# Reading substitutions in a nanobody against a phage protein

The target, a phage protein or possibly one domain of it: MTDYKQRFIEEYKQLKDRVQKLQRTLDRHHAGTLGFTPDCPIELLSKQLLTMIDYKNILEERAEIEHIELAH

The starting binder, a 126-residue nanobody: QVQLVESGGGLVQAGGSLRLSCAVSGRIFSNSLIGWFRQAPGKEREFVATINSGGSFRLYADSVKGRFTISRDTAKNMVFLQMNSLKIEDTALYYCAVLDRSNIPRITKPEKYEYWGQGTQVTVSS

The predicted pose of the binder on its target:
Amino acid sequence: MTDYKQRFIEEYKQLKDRVQKLQRTLDRHHAGTLGFTPDCPIELLSKQLLTMIDYKNILEERAEIEHIELAH
Amino acid sequence: QVQLVESGGGLVQAGGSLRLSCAVSGRIFSNSLIGWFRQAPGKEREFVATINSGGSFRLYADSVKGRFTISRDTAKNMVFLQMNSLKIEDTALYYCAVLDRSNIPRITKPEKYEYWGQGTQVTVSS
């Protein structure tokens, strides 16, 4: 595995983790179980989350084209 | 080319629960949003909740905070809206809608959604 492919996989893993954490924060806010009020508007955080999901999906497409096996 | 059929509406007493279903047929993309909107008599359609096709993104209107949950069965191409602690103000015609997006600045606006179902009526009585 090349150094480039290792950095690619690491970036994907970090992004996937951040997507999951942000969605969890939004779910907890909706449920009333978050324990604090976010300083940013929920709509802005949801826009950020959608952007991160789009980026993750692009990385998955690139990995398929470049034959990079993504670990979970 | 995308068709949506809502079901699960009905008459329910305040404080009760209903589960709405939306059957999606046709091809939708992985970044598409499937949303629930509602329209009360004499009012404009308002956003209720939305979920992406893969189920990893969810957003809710503030008016349904803590009471409604959107979910999805990707294998059956179904979207659900679990409505708990219903109020008289939740009385409306509920629509399922799809937004096929590549770049979406305002995902809570009904005019951005391309495909719509016929709606299912929810009536909450005291």

The site is a helical surface where the target's hydrophobic Leu49, Leu50 and Ile53 lie among polar and charged residues. The nanobody initially meets it with its CDR2 and CDR3 loops, while its framework rests against the target's His29 and His30. Residues are numbered sequentially, not by an antibody scheme.

All structures and binding changes here are computed, and none is measured in the lab. Each variant is built on, and compared with, the best design so far.

## 1. p.Phe57Val + p.Arg58Leu

In CDR2, the binder's Phe57 lies against the target's Ser46, Leu49, Leu50 and Ile53. Its neighbour Arg58 forms a salt bridge with the target's Asp27 and meets Gln23 through packing and a backbone hydrogen bond. Do these substitutions weaken the predicted interaction?

Yes, they weaken it, and no reliable pose emerges. Valine has less reach than phenylalanine and leucine cannot pair with an acid, so either could be responsible.

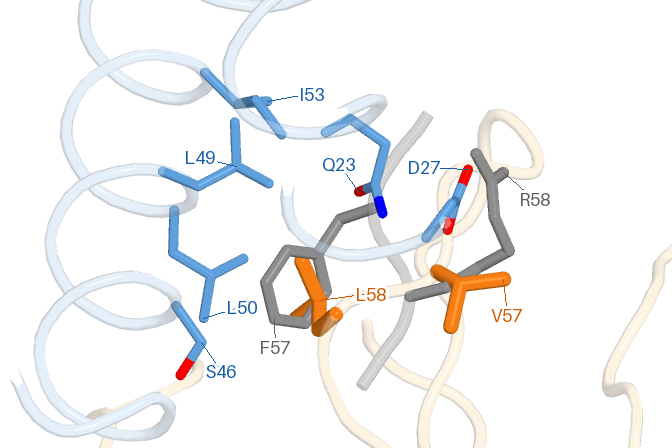
p.Phe57Val + p.Arg58Leu overlaid on the earlier pose near the target's Gln23, Asp27, Leu49, Leu50 and Ile53, with old side chains gray, new ones orange and target residues blue. The close-ups each come from a single predicted structure, whose polar contacts are dashed; some don't hold up in repeat predictions, and the text doesn't count them.

## 2. p.Leu33Gly + p.Phe57Asp

The binder's Leu33, in CDR1, only grazes the target's Leu50, while Phe57 covers the hydrophobic patch. How does this variant compare with the starting design?

It is predicted to bind more weakly, with an uncertain placement. Burying aspartate against leucines is probably costly, though glycine may also loosen CDR1.

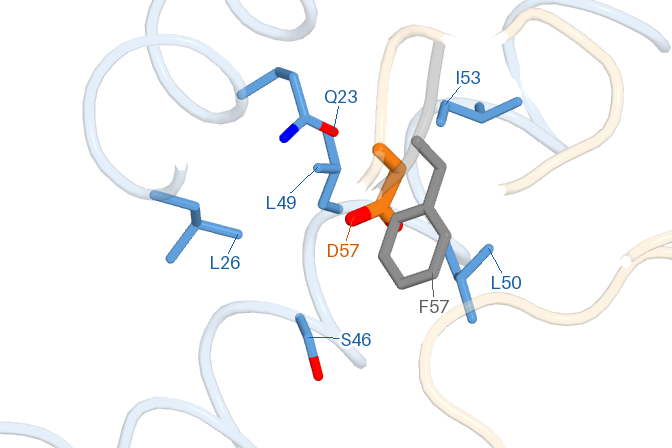
p.Phe57Asp overlaid on the earlier pose near the target's Leu49, Leu50 and Ile53.

## 3. p.Arg58Gln

Here only the binder's Arg58 changes, the partner of the target's Gln23 and Asp27. Is the glutamine version a better binder?

No, it is predicted to be poorer, and it finds no convincing pose. Glutamine can form hydrogen bonds but is shorter and uncharged, which suggests that arginine's reach and charge matter beside Asp27.

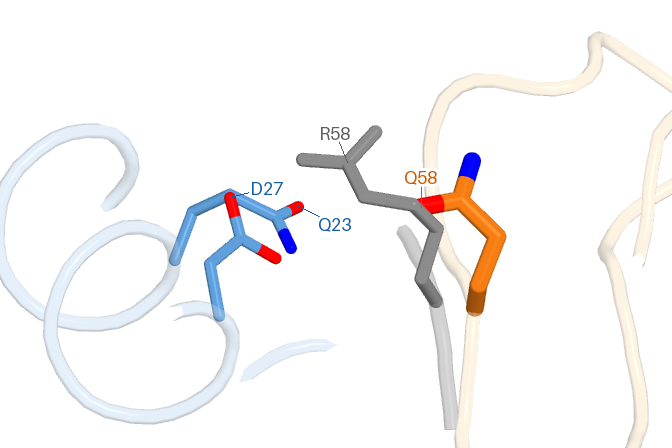
p.Arg58Gln with the target's Gln23 and Asp27.

## 4. p.Ser56Ala + p.Arg58Tyr + p.Arg101Trp + p.Ile107Gln

The binder's Ser56 brushes the target's Gln23 and Ile53, and Arg58 pairs with Asp27. In CDR3, Arg101 forms a salt bridge with the target's Asp54, and Ile107 rests on Leu50. Does this set hurt binding?

Yes, predicted binding suffers, and the complex cannot be placed reliably. Removing the arginines' charges and putting a polar group beside Leu50 are all plausible costs, which this variant cannot separate.

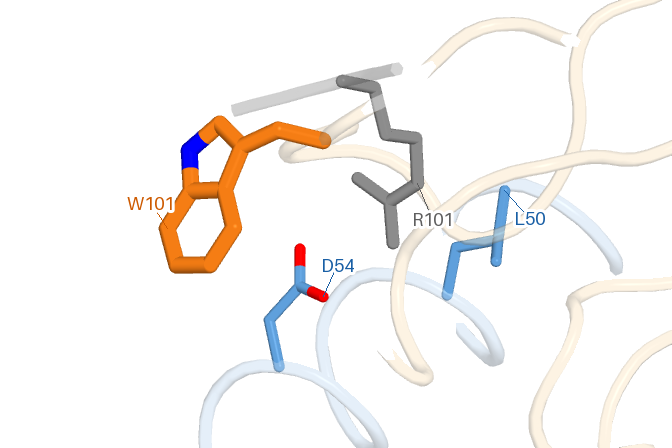
p.Arg101Trp overlaid on the earlier pose near the target's Leu50 and Asp54.

## 5. p.Leu33Ile + p.Phe57Tyr

The binder's Leu33 sits at the margin of the target's Leu50, and Phe57 lies across Leu49, Leu50 and Ile53. Does this variant at least match the starting design?

No, it falls short in the prediction and lacks a dependable pose. Tyrosine's hydroxyl may suit the greasy patch badly, or isoleucine's branching may disturb CDR1.

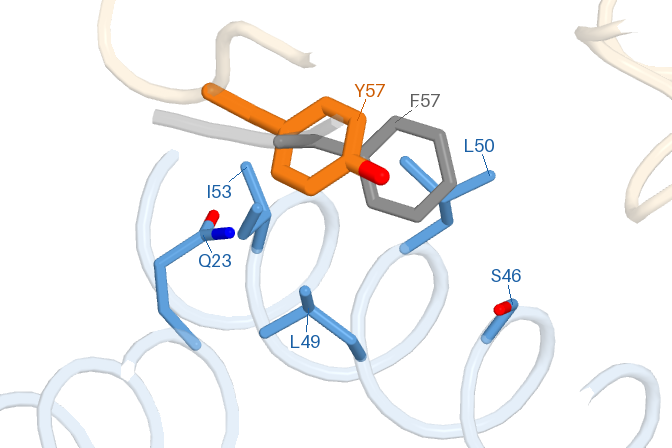
p.Phe57Tyr with the target's Ser46, Leu49, Leu50 and Ile53.

## 6. p.Phe57Leu + p.Thr108Ile

The binder's Phe57 contacts the hydrophobic patch, while Thr108 in CDR3 just reaches the target's Glu43. Does this pair weaken the modelled interaction?

Yes, the interaction weakens and the pose becomes uncertain. Leucine keeps position 57 hydrophobic, while isoleucine takes away a hydroxyl near an acid. The contacts do not reveal which matters.

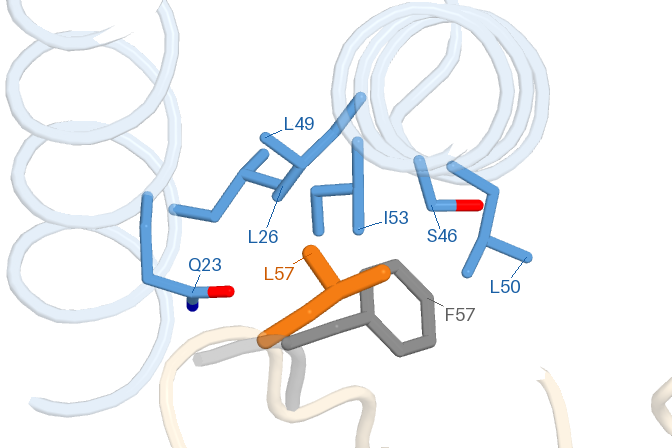
p.Phe57Leu overlaid on the earlier pose near the target's Leu49, Leu50 and Ile53.

## 7. p.Leu33Tyr

The binder's Leu33 makes only glancing contact with the target's Leu50. How does a variant with tyrosine there compare with the starting design?

It is expected to bind more weakly, and no trustworthy pose appears. So faint a contact hardly explains the loss. Perhaps Leu33 supports the binder's own loops, or the ring lacks room.

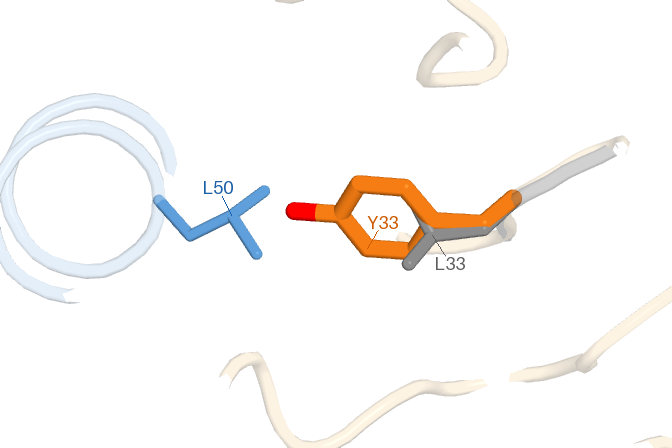
p.Leu33Tyr overlaid on the earlier pose near the target's Leu50.

## 8. p.Ser30Lys + p.Ser56Glu

The binder's Ser30, in CDR1, has no lasting target contact, and Ser56, in CDR2, only skims the target's Gln23 and Ile53. Is this version a better binder?

Yes, it is predicted to be far better, and both substitutions are carried forward. The binder's Lys30 lies against the target's Asn57 and forms a salt bridge with Glu60. The binder's Glu56 pairs with the target's Lys56 and leans on Ile53, which Phe57 no longer contacts. Long, charged side chains apparently reach complementary partners that serine cannot, though their separate contributions are unknown.

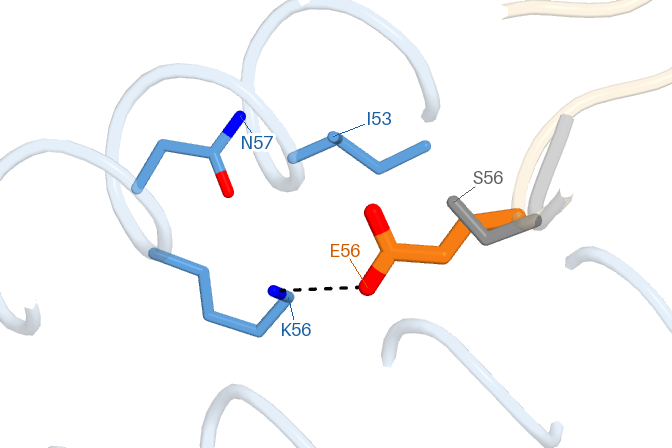
p.Ser56Glu with the target's Ile53, Lys56 and Asn57.

## 9. p.Pro105Leu

The binder's Pro105, in CDR3, makes no consistent contact with the target. Does replacing it with leucine hurt binding?

No, it helps predicted binding, and Leu105 is kept. The new side chain settles on the target's Leu50. The binder's Arg101 now also touches Leu50, and Phe57 regains Ile53. Fuller burial of the hydrophobic patch is the likely reason, perhaps aided by a loop freed from proline's constraint.

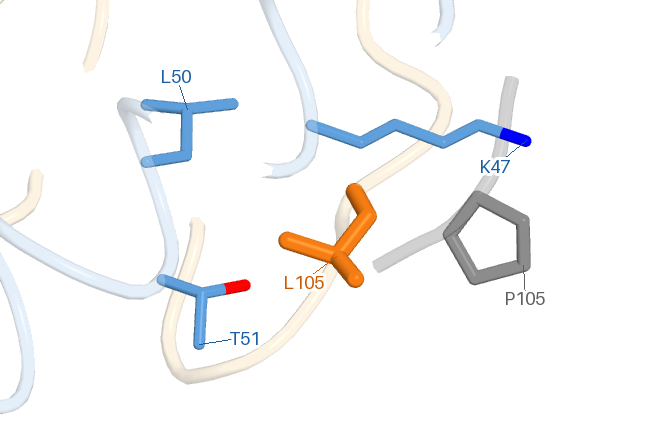
p.Pro105Leu with the target's Lys47, Leu50 and Thr51.

## 10. p.Lys30Tyr + p.Glu56Gln + p.Arg101Asn + p.Arg106Tyr

The binder's Lys30, Glu56 and Arg101 pair with the target's Glu60, Lys56 and Asp54, respectively, and also touch Asn57, Ile53 and Leu50. The binder's Arg106 has no regular partner. Does this variant at least equal the best design so far?

No, it is predicted to fall far short, without a reliable pose. Every replacement is neutral, so lost charge pairing is a likely cause, although no single position can be blamed.

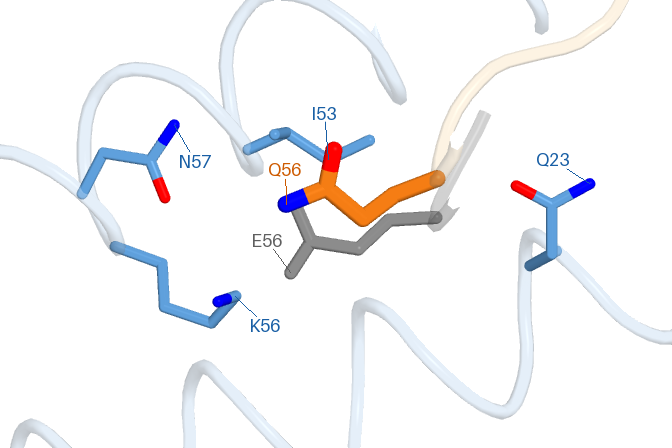
p.Glu56Gln with the target's Ile53, Lys56 and Asn57.

## 11. p.Arg58Asn + p.Ile107Met

The binder's Arg58 engages the target's Gln23 and Asp27, and Ile107 sits against Leu50. Do these substitutions weaken the predicted interaction?

Yes, greatly, and the placement becomes uncertain. Methionine remains hydrophobic, whereas asparagine is short and neutral. Given the result with glutamine alone, losing Arg58 is the stronger suspect, but methionine may contribute.

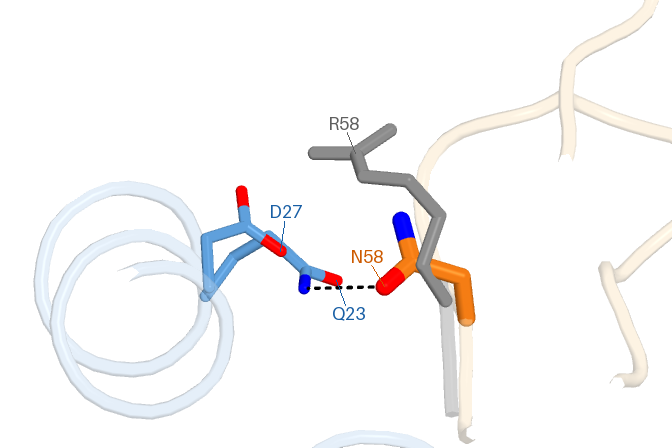
p.Arg58Asn with the target's Gln23 and Asp27.

## 12. p.Phe57Leu + p.Arg106Glu + p.Ile107Val + p.Thr108Ser

The binder's Phe57 spans the target's Ser46, Leu49, Leu50 and Ile53, and Ile107 meets Leu50. Neither Arg106 nor Thr108 holds a steady contact in this design. How does the variant compare with the best design so far?

It is predicted to bind more tightly, and all four substitutions are carried forward. The binder's Leu57 keeps the target's Leu49, Leu50 and Ile53 but lets go of Ser46, and Val107 stays on Leu50. Glu106 and Ser108 find no stable partners, so the contacts do not explain the gain. Leu57 also appeared in variant 6, so its effect probably depends on the accompanying residues.

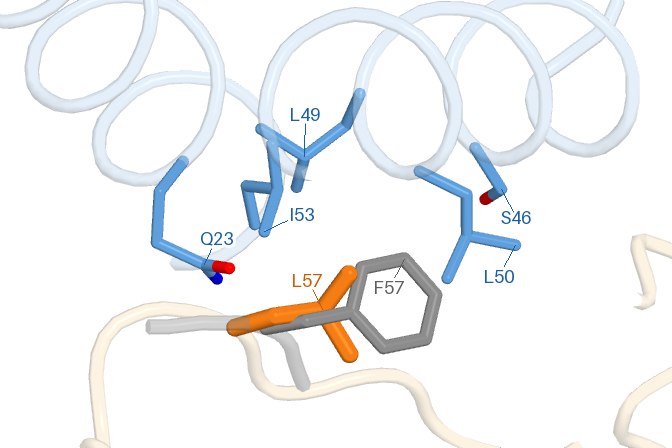
p.Phe57Leu with the target's Ser46, Leu49, Leu50 and Ile53.

## 13. p.Phe29Ser

The binder's Phe29, in CDR1, has no persistent contact with the target. Does serine there make a better binder?

No, the two are on par in the prediction, and Phe29 stays. Ser29 makes no lasting contact either, so this side chain seems to contribute little to the interface.

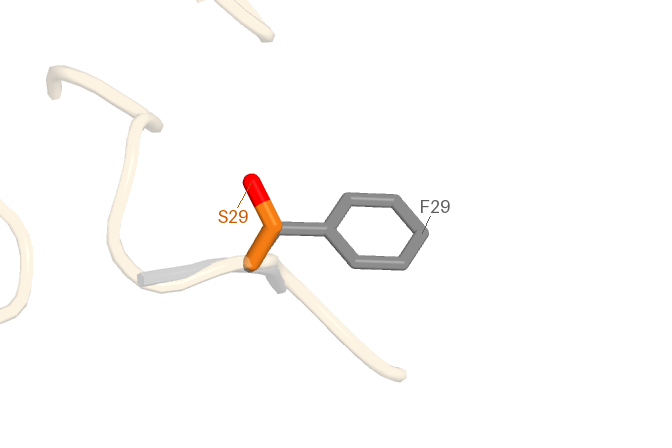
p.Phe29Ser, with no target residue close enough to be drawn.

## 14. p.Glu56Arg + p.Leu57Val + p.Asn103Ser + p.Leu105Asn

The binder's Glu56 pairs with the target's Lys56, and Leu57 covers Leu49, Leu50 and Ile53. In CDR3, Asn103 grazes the target's Asp54 and Leu105 rests on Leu50. Does this set hurt binding?

Yes, predicted binding drops sharply, and no credible pose remains. Arginine would face a like charge, valine would reach less of the patch, and asparagine would put a polar group on Leu50. Any of these could contribute.

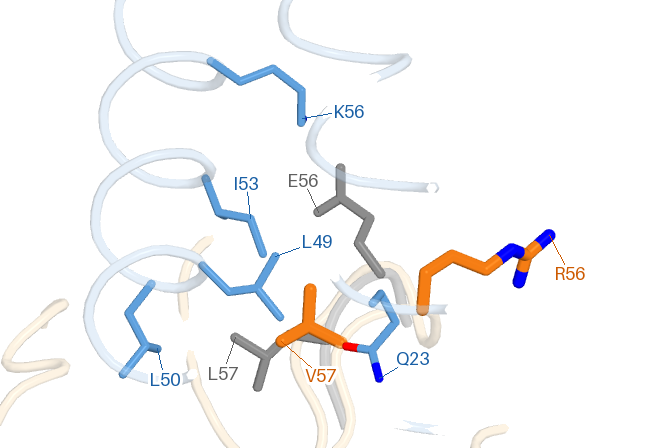
p.Glu56Arg + p.Leu57Val overlaid on the earlier pose near the target's Leu49, Leu50, Ile53 and Lys56.

## 15. p.Leu57Phe + p.Ser102Arg

The binder's Leu57 lies on the target's Leu49, Leu50 and Ile53, while Ser102 in CDR3 lightly touches Asp54. Is this variant at least as good as the best design so far?

No, it is predicted to be far worse. The binder's Phe57 gains the target's Ser46 but loses Ile53, which Glu56 now touches. Arg102 finds no steady partner, even with Asp54 nearby. The binder's Lys30 leaves the target's Asn57 and Glu60 for Glu61, and Ile104 replaces Leu105 on Leu50. This suggests a shifted interface, possibly to accommodate the bulky arginine.

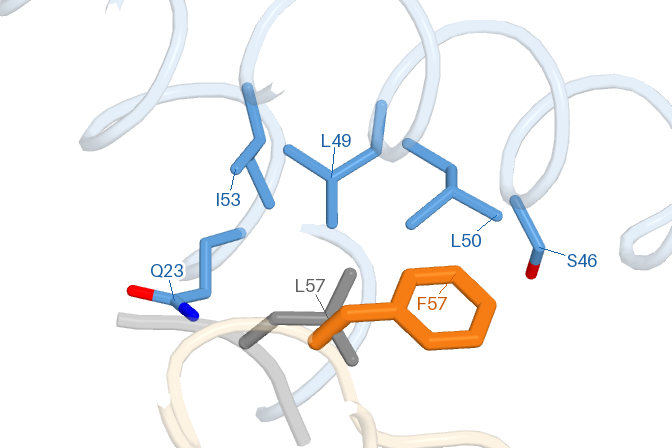
p.Leu57Phe with the target's Ser46, Leu49, Leu50 and Ile53.

## 16. p.Lys30Ser + p.Asn31Thr + p.Leu33Tyr + p.Ser102Tyr

The binder's Lys30 meets the target's Asn57 and Glu60, and Asn31 hydrogen-bonds to Asn57. The binder's Leu33 and Ser102 lie at the edges of the target's Leu50 and Asp54, respectively. Do these substitutions weaken the modelled interaction?

Yes, by a large margin, leaving no dependable pose. Serine cannot keep the salt bridge, threonine may miss the hydrogen bond, and Tyr33 was already unfavorable alone. Several costs may add up here.

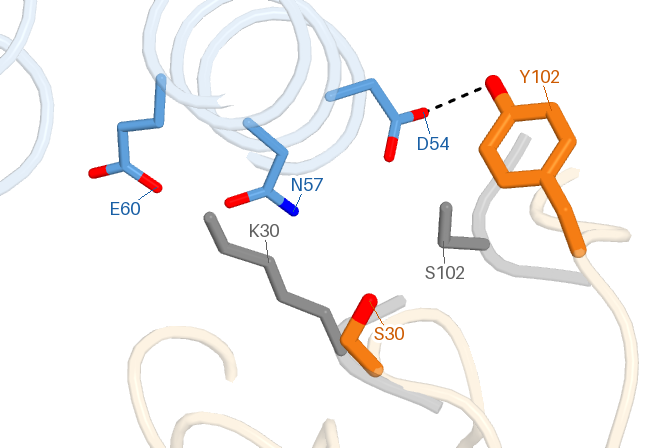
p.Lys30Ser + p.Ser102Tyr with the target's Asp54, Asn57 and Glu60.

## 17. p.Phe29Ser + p.Leu57Phe

The binder's Phe29 has no regular target contact, and Leu57 sits on the target's Leu49, Leu50 and Ile53. How does this variant compare with the best design so far?

It is predicted to bind about equally well, and neither substitution is kept. The binder's Phe57 covers the same patch plus the target's Ser46. The binder's Lys30 adds a hydrogen bond to the target's Asn57, Glu56 touches Ile53, and Leu105 reaches Lys47, all without a clear benefit. Since Ser29 alone changed little, leucine and phenylalanine seem interchangeable here. That points to Arg102 as the likelier problem in variant 15.

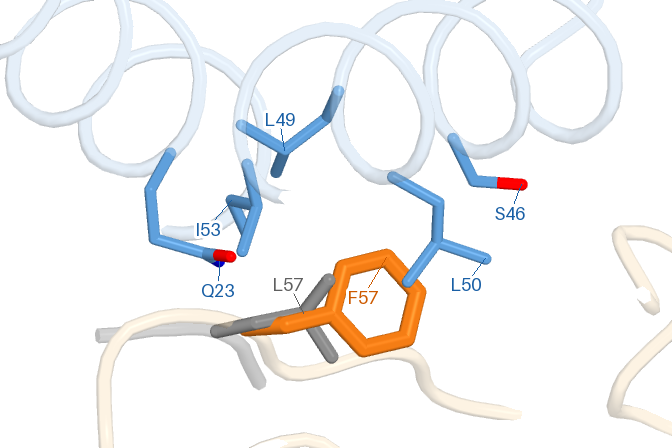
p.Leu57Phe with the target's Ser46, Leu49, Leu50 and Ile53.

## What the predictions favor

The best design overall is variant 12, which has a confidently modelled interface and is predicted to bind far better than the start. It carries p.Ser30Lys + p.Ser56Glu + p.Phe57Leu + p.Pro105Leu + p.Arg106Glu + p.Ile107Val + p.Thr108Ser.

Its sequence: QVQLVESGGGLVQAGGSLRLSCAVSGRIFKNSLIGWFRQAPGKEREFVATINSGGELRLYADSVKGRFTISRDTAKNMVFLQMNSLKIEDTALYYCAVLDRSNILEVSKPEKYEYWGQGTQVTVSS

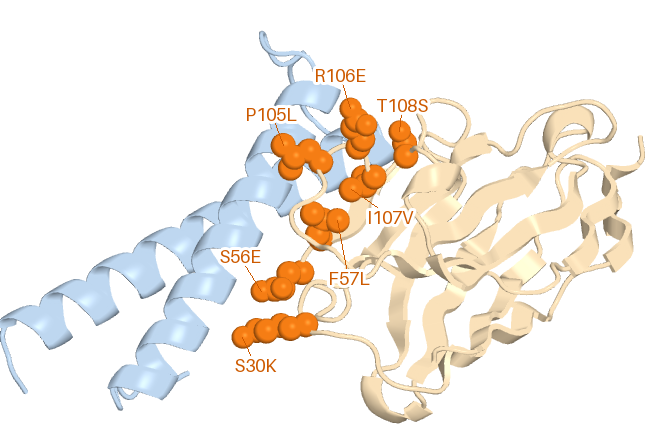
The whole final complex, with the target pale blue, the binder pale orange and side chains that differ from the start as orange spheres.

The predictions favor hydrophobic cover over the target's Leu49, Leu50 and Ile53. Leucine or phenylalanine serves at binder position 57, with Leu59, Leu105 and Val107 gathered around Leu50.

Around that patch, they favor long side chains of complementary charge: the binder's Arg58 for the target's Asp27, Lys30 for Glu60, and Glu56 for Lys56. The binder's Asn31 adds a hydrogen bond to the target's Asn57. The role of Arg101 is less certain, as its salt bridge is not among the final contacts.

The binder's framework also takes part, though no variant tests it. Tyr60 and Lys65 rest on the target's His30, Lys65 also meets His29, and Gly66 and Phe68 hold His30 through backbone hydrogen bonds.

The clearest things to avoid in the binder are replacing Arg58 and putting tyrosine at position 33. On evidence from combined substitutions only, the predictions also disfavor short or polar residues at 57, polar ones at 105 and 107, lost or reversed charges at 30 and 56, and bulky side chains at 102.